Mutating a minibinder against a multi-ubiquitin domain-containing protein

The starting design is a helical minibinder of 94 residues. It lays its fourth and fifth helices across the strands and nearby loops of its target, a multi-ubiquitin domain-containing protein from Actinomycetes.

The target sequence, which may be one domain of that protein: MTAATQEQSKQKDKQFEVAINGTEMSLDHDVLTYEELGQLAHPGHDPEARFTVTYRNADPSRGGQLNGTLIAGEKVTVKKKGTTFDVRLTTRS

The starting binder sequence: SDMEALEDAADEVDKVVEKTPDVKEVIQAAWDAFKPFVPGSVKGEYEEALKKGTIEALQDFLFSMALEFKSPSQQRFMANFALAAVDQLRAKNS

In silico complex, binder last:
Amino acid sequence: MTAATQEQSKQKDKQFEVAINGTEMSLDHDVLTYEELGQLAHPGHDPEARFTVTYRNADPSRGGQLNGTLIAGEKVTVKKKGTTFDVRLTTRS
Amino acid sequence: SDMEALEDAADEVDKVVEKTPDVKEVIQAAWDAFKPFVPGSVKGEYEEALKKGTIEALQDFLFSMALEFKSPSQQRFMANFALAAVDQLRAKNS
């Protein structure tokens, strides 16, 4: 006789699905900073690393842009699903 | 003004982007237009981008140049320009 199986509710409140350099991630917040994106894409980066951050299909409803770039000190609001980021280490000259 | 000169340089590159899908031609135009605003060491980045000739190389080159501008407003302008130029070329090459 098998024990009764109980279905559990999935928790998806405040889950934001983004892709960073083609890798899907689930986040618990919808405002991402340049610094956080650098850390997510390149964990263990040099403290002086600089990034090129571009985004697509973000949430423009609070004054931001649908597609754009971030420089240091900037942030972007993402949608529940479909926002994508390209986060590259910037070549120094 | 300083921004007016930069906007004029970007307009010259925009003319090239509108006329051609050739990524190397755009890389050359960007270097010719923006080299007065950046250190001479950026020429190495230009030469590597020109050798690769890909849209990704153009993107890397334009963003590396943007970081060499002193003022935040110039950096923001260059970052926006770089994204727009890359998007236009991707549309032409897809």

On binder helix 4, Q59 hydrogen bonds to target D86, D60 forms a salt bridge with target R88, F63 lies over target T52, T54 and T69, and L67 rests against target R50 and T90. On helix 5, R76 reaches target T69 and E74, A79 and L83 cover the area around target T69, and D87 and R90 sit by target R56.

Every structure and change in binding described here is computed by a model, and none is measured. Each round mutates the parent sequence, meaning the best design so far.

If D87->E/R90->W were the only difference from the parent sequence, would predicted binding remain the same? No, it would decrease. On helix 5, D87 pairs with target R56, while R90 puts a like charge beside it. The mutations lengthen the acid and add a bulky ring, and the model can no longer place the binder reliably. Either change could be responsible.

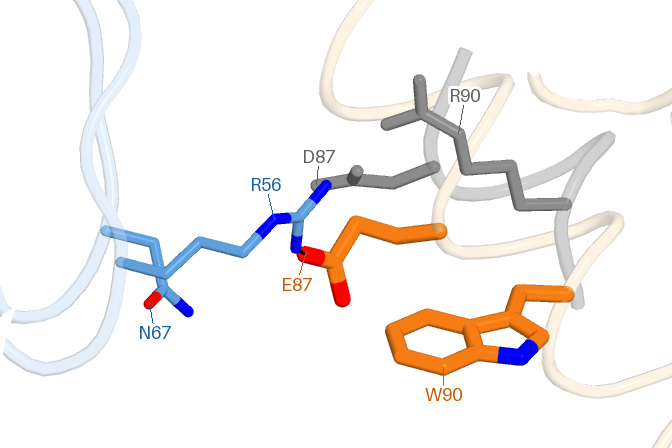
D87->E/R90->W, with old side chains in gray, new ones in orange, and target R56 and N67 in blue. Dashes in these pictures mark polar contacts in a single prediction; the discussion ignores those that don't recur across predictions.

Which direction does the predicted affinity move with D60->G? Downward. Binder D60 leans against target R88 and pairs with its charge. Glycine has no side chain to do either and tends to loosen a helix, which may be why the variant has no dependable docking.

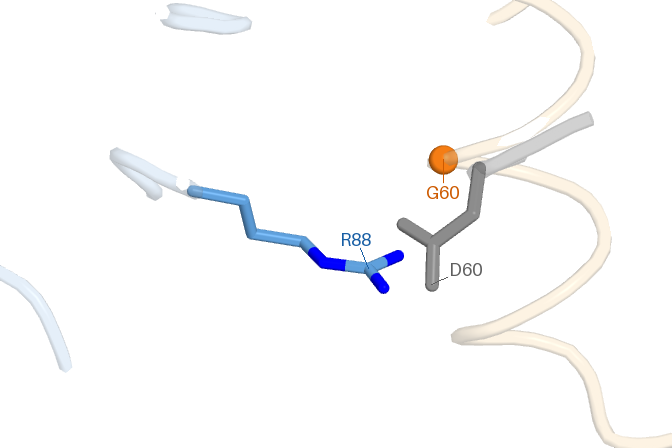
D60->G beside target R88.

How does modelled binding shift, if at all, with E45->K/L67->E? It shifts downward. E45, on binder helix 3, only grazes target T91, R92 and S93. Binder L67 contacts target R50 and T90 and has a backbone hydrogen bond with R50. With a charge reversed at one site and added at the other, the complex becomes uncertain, and the two effects cannot be separated.

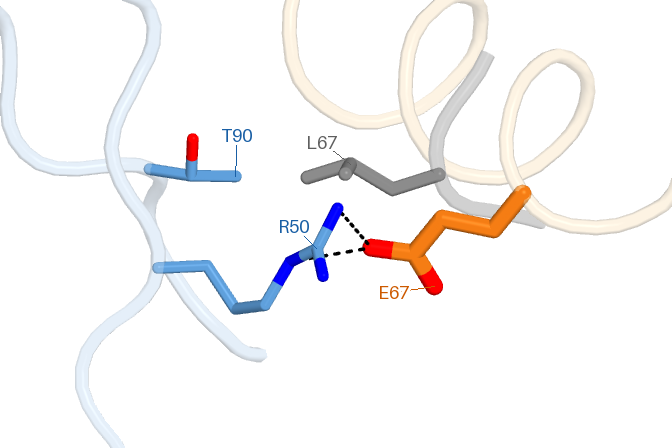
L67->E with target R50 and T90.

Following L67->Q, how does the binder compare with the parent sequence? It is predicted to bind comparably. Glutamine still rests on target R50, and in place of the old backbone bond it hydrogen bonds to target T90 and the backbone of target F51. Binder E68 also gains a salt bridge with R50. The site seems to tolerate a polar side chain, but the mutation is not kept.

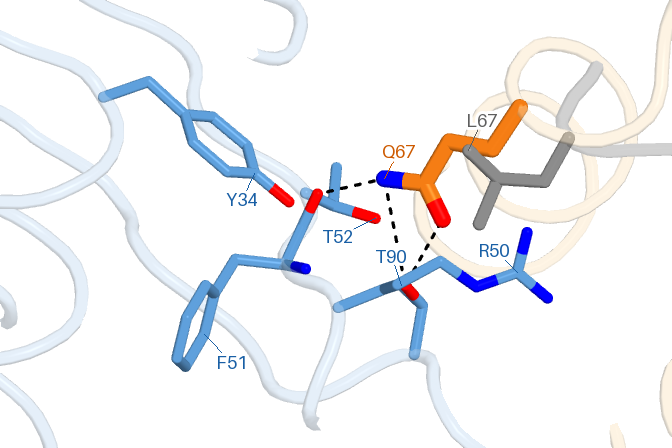
L67->Q among target R50, F51, T52 and T90.

Is A79->S/L83->N predicted to improve on the parent sequence? No, it is a step backward. On helix 5, A79 touches target T69, and L83 covers target T54, G68 and T69. Both replacements are polar, and no clear binding arrangement emerges. This patch may prefer nonpolar partners, though neither mutation can be singled out.

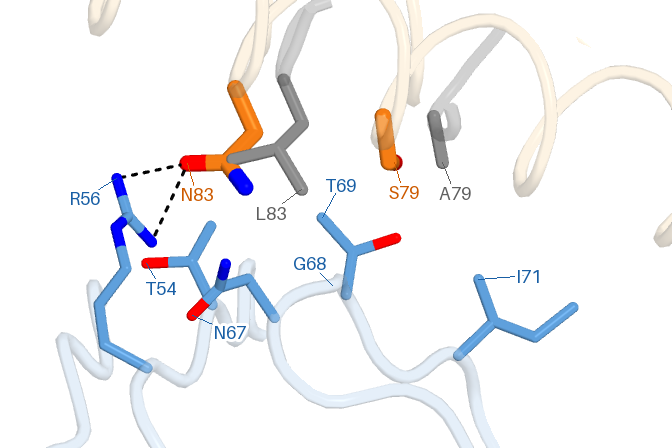
A79->S/L83->N facing target T54, G68 and T69.

If R76->K/V86->S were the only difference, would computed binding remain the same? No, it would increase greatly. Like the arginine it replaces on helix 5, K76 hydrogen bonds to the backbone and side chain of target T69 and forms a salt bridge with target E74. It also settles against target I71 and E74. Elsewhere, binder N80 gains a hydrogen bond to T69, and binder Q59 loses its bond to target D86.

Binder position 86 has no lasting target contact as either valine or serine. A closer fit by the slimmer lysine is a plausible explanation, but the serine may contribute indirectly. Both mutations enter the parent sequence.

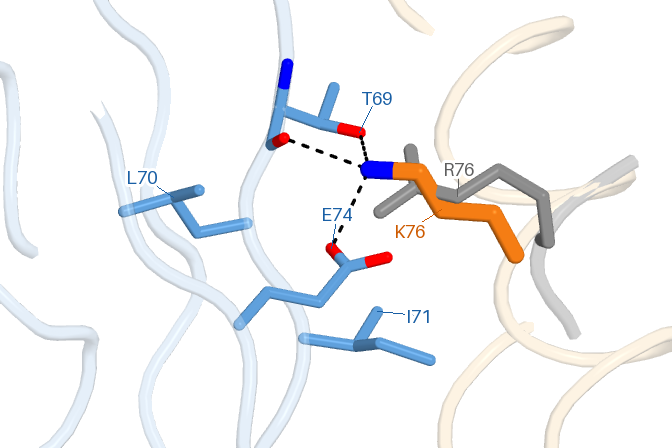
R76->K with target T69, L70, I71 and E74.

Which way does the expected affinity move with A79->G? Sharply downward. The methyl group of binder A79 sits against target T69, and without it the binder's placement is unreliable. Glycine probably leaves a gap and may also weaken helix 5.

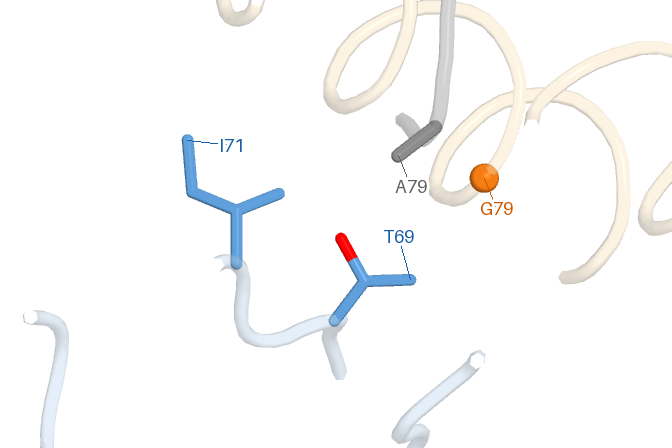
A79->G near target T69 and I71.

Can you tell how predicted binding shifts, if at all, with Q75->R? It shifts downward. On helix 5, both glutamine and the positively charged arginine merely brush target I71, so the contacts do not explain the loss.

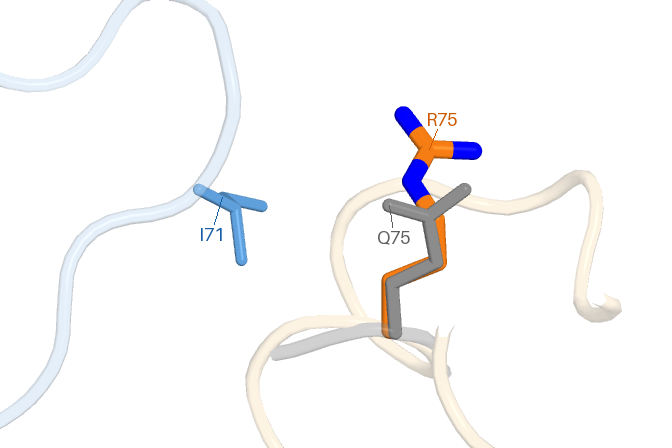
Q75->R next to target I71.

Following K76->Y, how does the binder compare with the parent sequence? It is predicted to bind far worse. Binder K76 ties together target T69, I71 and E74, whereas the tyrosine variant finds no convincing fit. A neutral ring cannot supply the salt bridge that both lysine and arginine make, and it may be too broad for the space.

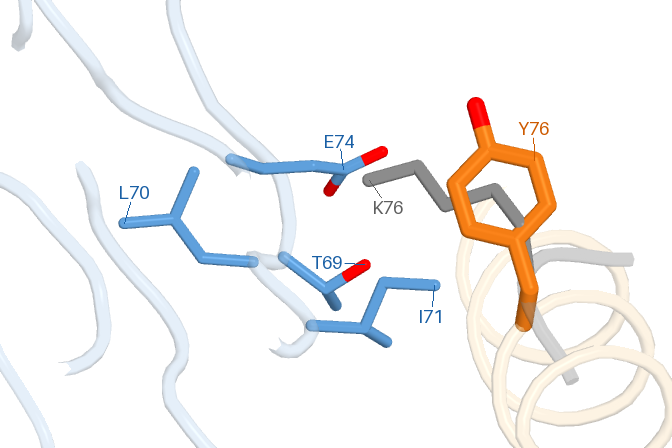
K76->Y with target T69, L70, I71 and E74.

Is Q59->T predicted to be an improvement? No, it is a large step backward. In this parent sequence, binder Q59 only skims target T54, and threonine makes no consistent contact. A side chain branched near the backbone may suit helix 4 poorly, but the contacts alone do not account for so large a drop.

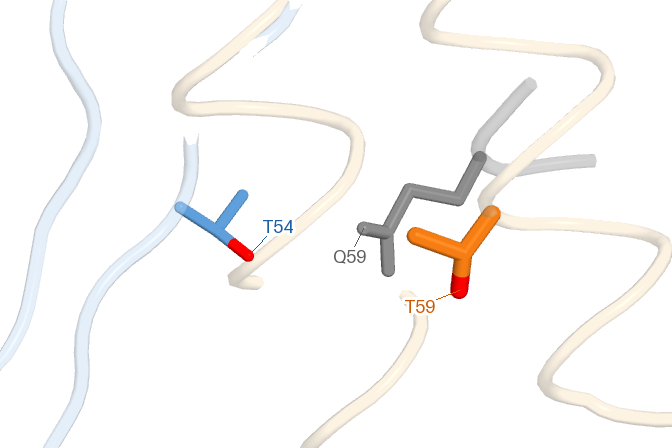
Q59->T near target T54.

With Q75->I as the only difference, would modelled binding remain the same? No, it would decrease. Isoleucine offers a nonpolar partner for target I71, yet its contact is as marginal as that of binder Q75. The contacts again give no clear cause.

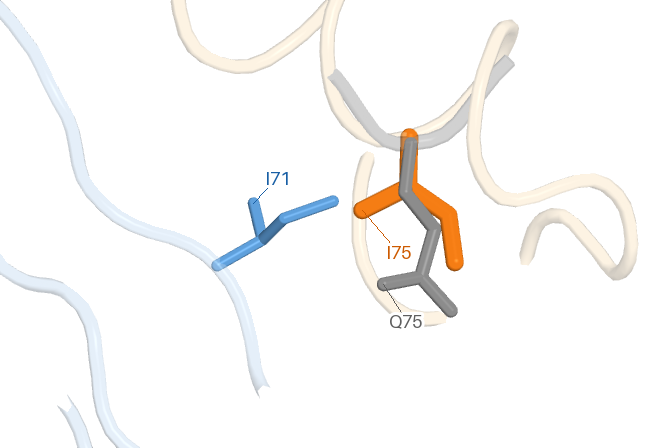
Q75->I beside target I71.

Which direction does the computed affinity move with D60->K? Steeply downward. The binder's lysine still lies against target R88, but the salt bridge made by D60 gives way to neighbouring positive charges. Together with the glycine result, this suggests that the negative charge matters here.

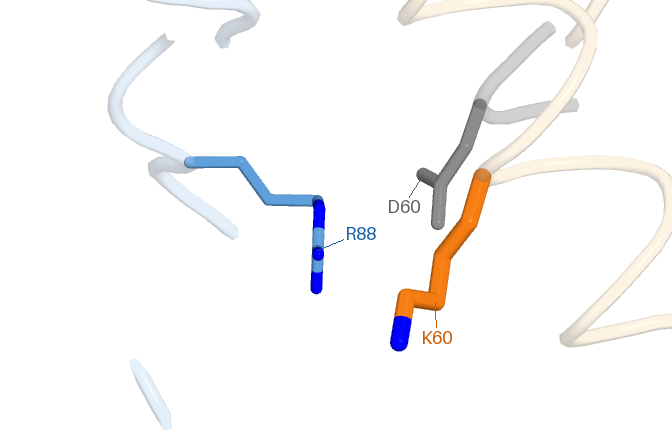
D60->K opposite target R88.

How does expected binding shift, if at all, with N80->Y? It shifts far downward. N80, on binder helix 5, hydrogen bonds to target T69, and with tyrosine the model cannot settle on a complex. The large ring probably gives up that bond and crowds an already occupied area.

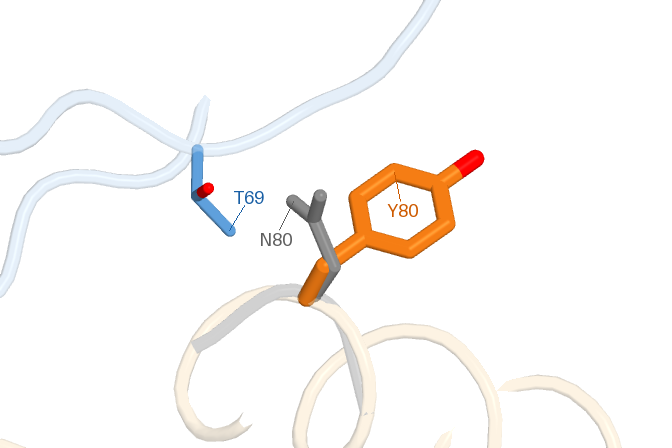
N80->Y near target T69, with the variant laid onto the earlier design's pose.

Following L83->Q, how does the binder compare with the parent sequence? Its predicted binding is much weaker. Binder L83 lies over target G68 and T69, while the glutamine variant has no trustworthy placement. Target glycine leaves its backbone exposed, and leucine likely covers that surface better than a polar amide does.

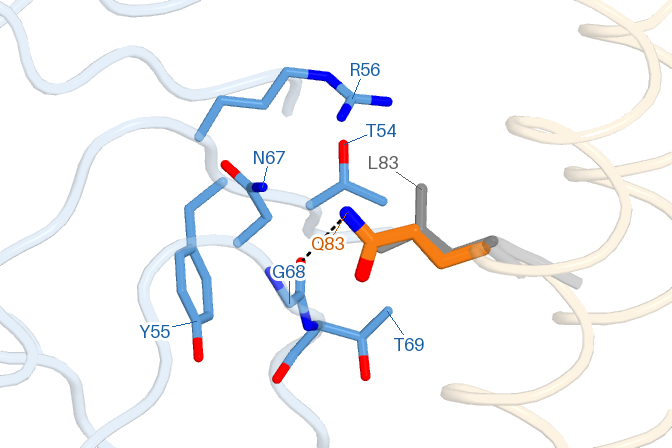
L83->Q with target T54, R56, G68 and T69.

Is L67->D/L83->V predicted to improve on the parent sequence? No, it is a major step backward. Binder L67, against target R50 and T90, becomes an acid, and binder L83, against target G68 and T69, becomes shorter. The resulting complex is too uncertain to read, and this round alone cannot assign the loss to either mutation.

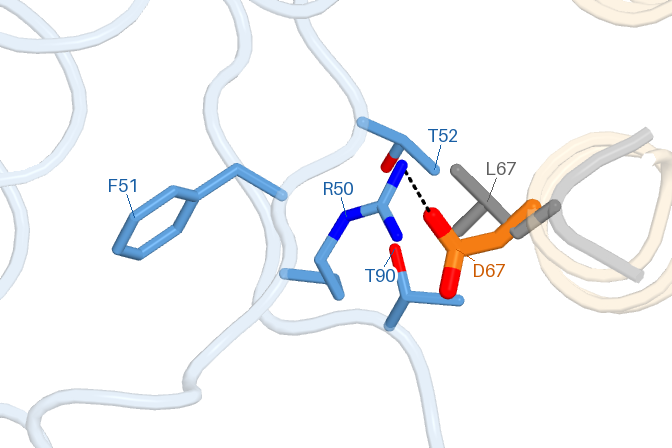
L67->D with target R50, F51, T52 and T90.

If L67->D were the only difference, would predicted binding remain the same? No, it would increase. Aspartate gives up leucine's backbone hydrogen bond with target R50 and its contact with target T90, but stays against R50 and forms a salt bridge with it. Along helix 4, E56 now meets target R88 and D60 hydrogen bonds to target T52, while F63 loses touch with target T54 and E68 loses a salt bridge with target R92.

The new charge pair probably helps, since neutral glutamine brings no gain. Glutamate appears only alongside E45->K, so its loss could reflect that mutation or its own extra length. Comparison with the previous round also points to L83->V as the damaging change there, perhaps because valine has too little reach. L67->D is carried forward.

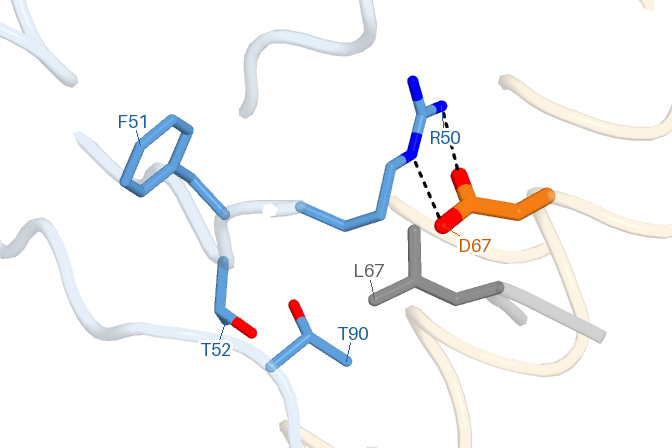
L67->D among target R50, F51, T52 and T90.

Which way does the modelled affinity move with D60->K in this new parent sequence? Far downward. Binder D60 now bonds to target T52 as well as resting against and pairing with target R88. With lysine no reliable complex is predicted, which again fits repulsion from R88.

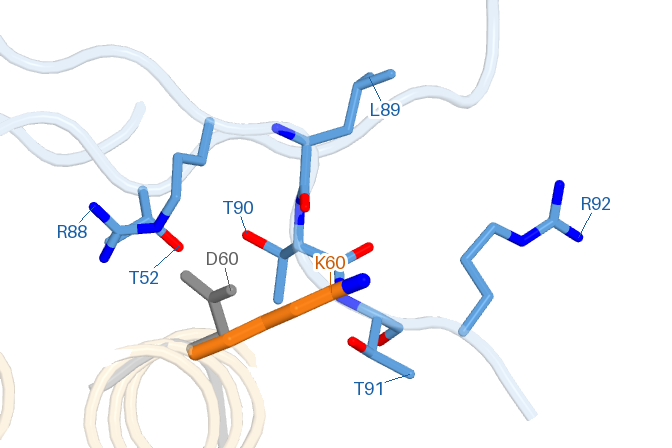
D60->K near target T52 and R88, with the variant laid onto the earlier design's pose.

Can you tell how computed binding shifts, if at all, with R90->A? It shifts upward. Binder R90 holds a positive charge close to target R56, whereas alanine makes no persistent contact. The gain likely comes from relieving repulsion with a small residue that suits a helix. The earlier tryptophan also removes the charge, but its bulk or the accompanying D87->E may mask any benefit. R90->A joins the parent sequence.

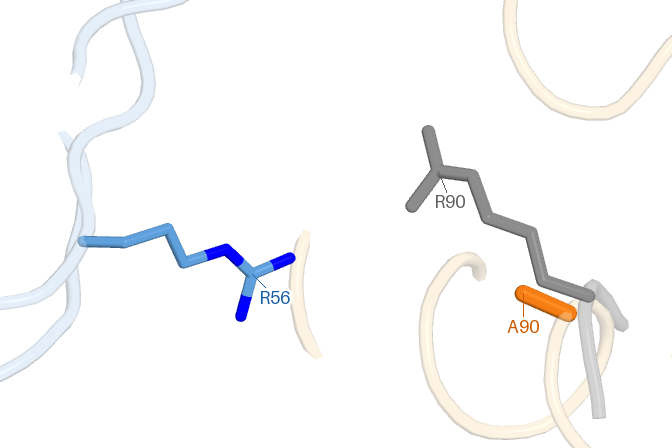
R90->A beside target R56.

Following Q75->M, how does the binder compare with the parent sequence? It is predicted to bind much worse. Methionine, like binder Q75, makes only glancing contact with target I71, but the binder as a whole shifts on the target. That movement may disturb other interactions, though the local contacts do not say why it happens.

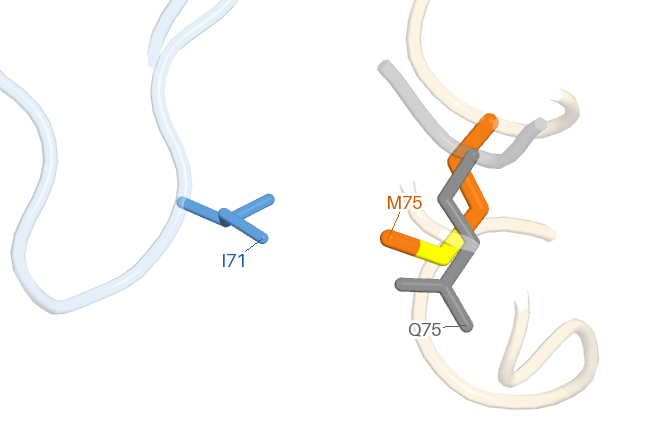
Q75->M near target I71, with the old binder laid onto the new pose.

The best design overall carries L67->D/R76->K/V86->S/R90->A. Its interface is modelled with confidence, and it is predicted to bind far better than the starting design.

Its sequence: SDMEALEDAADEVDKVVEKTPDVKEVIQAAWDAFKPFVPGSVKGEYEEALKKGTIEALQDFLFSMADEFKSPSQQKFMANFALAASDQLAAKNS

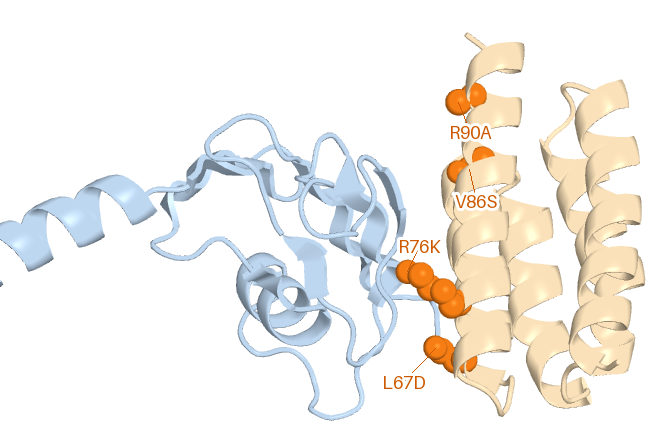
The whole final complex, with the target in pale blue, the binder in pale orange, and the side chains that differ from the start as orange spheres.

The predictions favor a binder that meets this target's arginines with acids. Binder D60 pairs with target R88, D67 with target R50, and D87 with target R56, and in the final design E68 again pairs with target R92. Near those arginines, positive charge is best avoided at binder positions 60 and 90, and alanine is enough at 90. A positive side chain is favored at binder position 76, facing target E74, where the best design has lysine, introduced together with S86.

Around target T69, the predictions favor close nonpolar cover from binder F63, A79 and L83, with hydrogen bonds from K76 and N80. They disfavor glycine at binder positions 60 and 79, tyrosine at 76 and 80, and a polar or shorter side chain at 83. They also favor keeping glutamine at binder position 59, which ends up against target T52 and hydrogen bonded to target R88, and at 75, where every replacement tried lowers predicted binding despite how little that residue touches the target.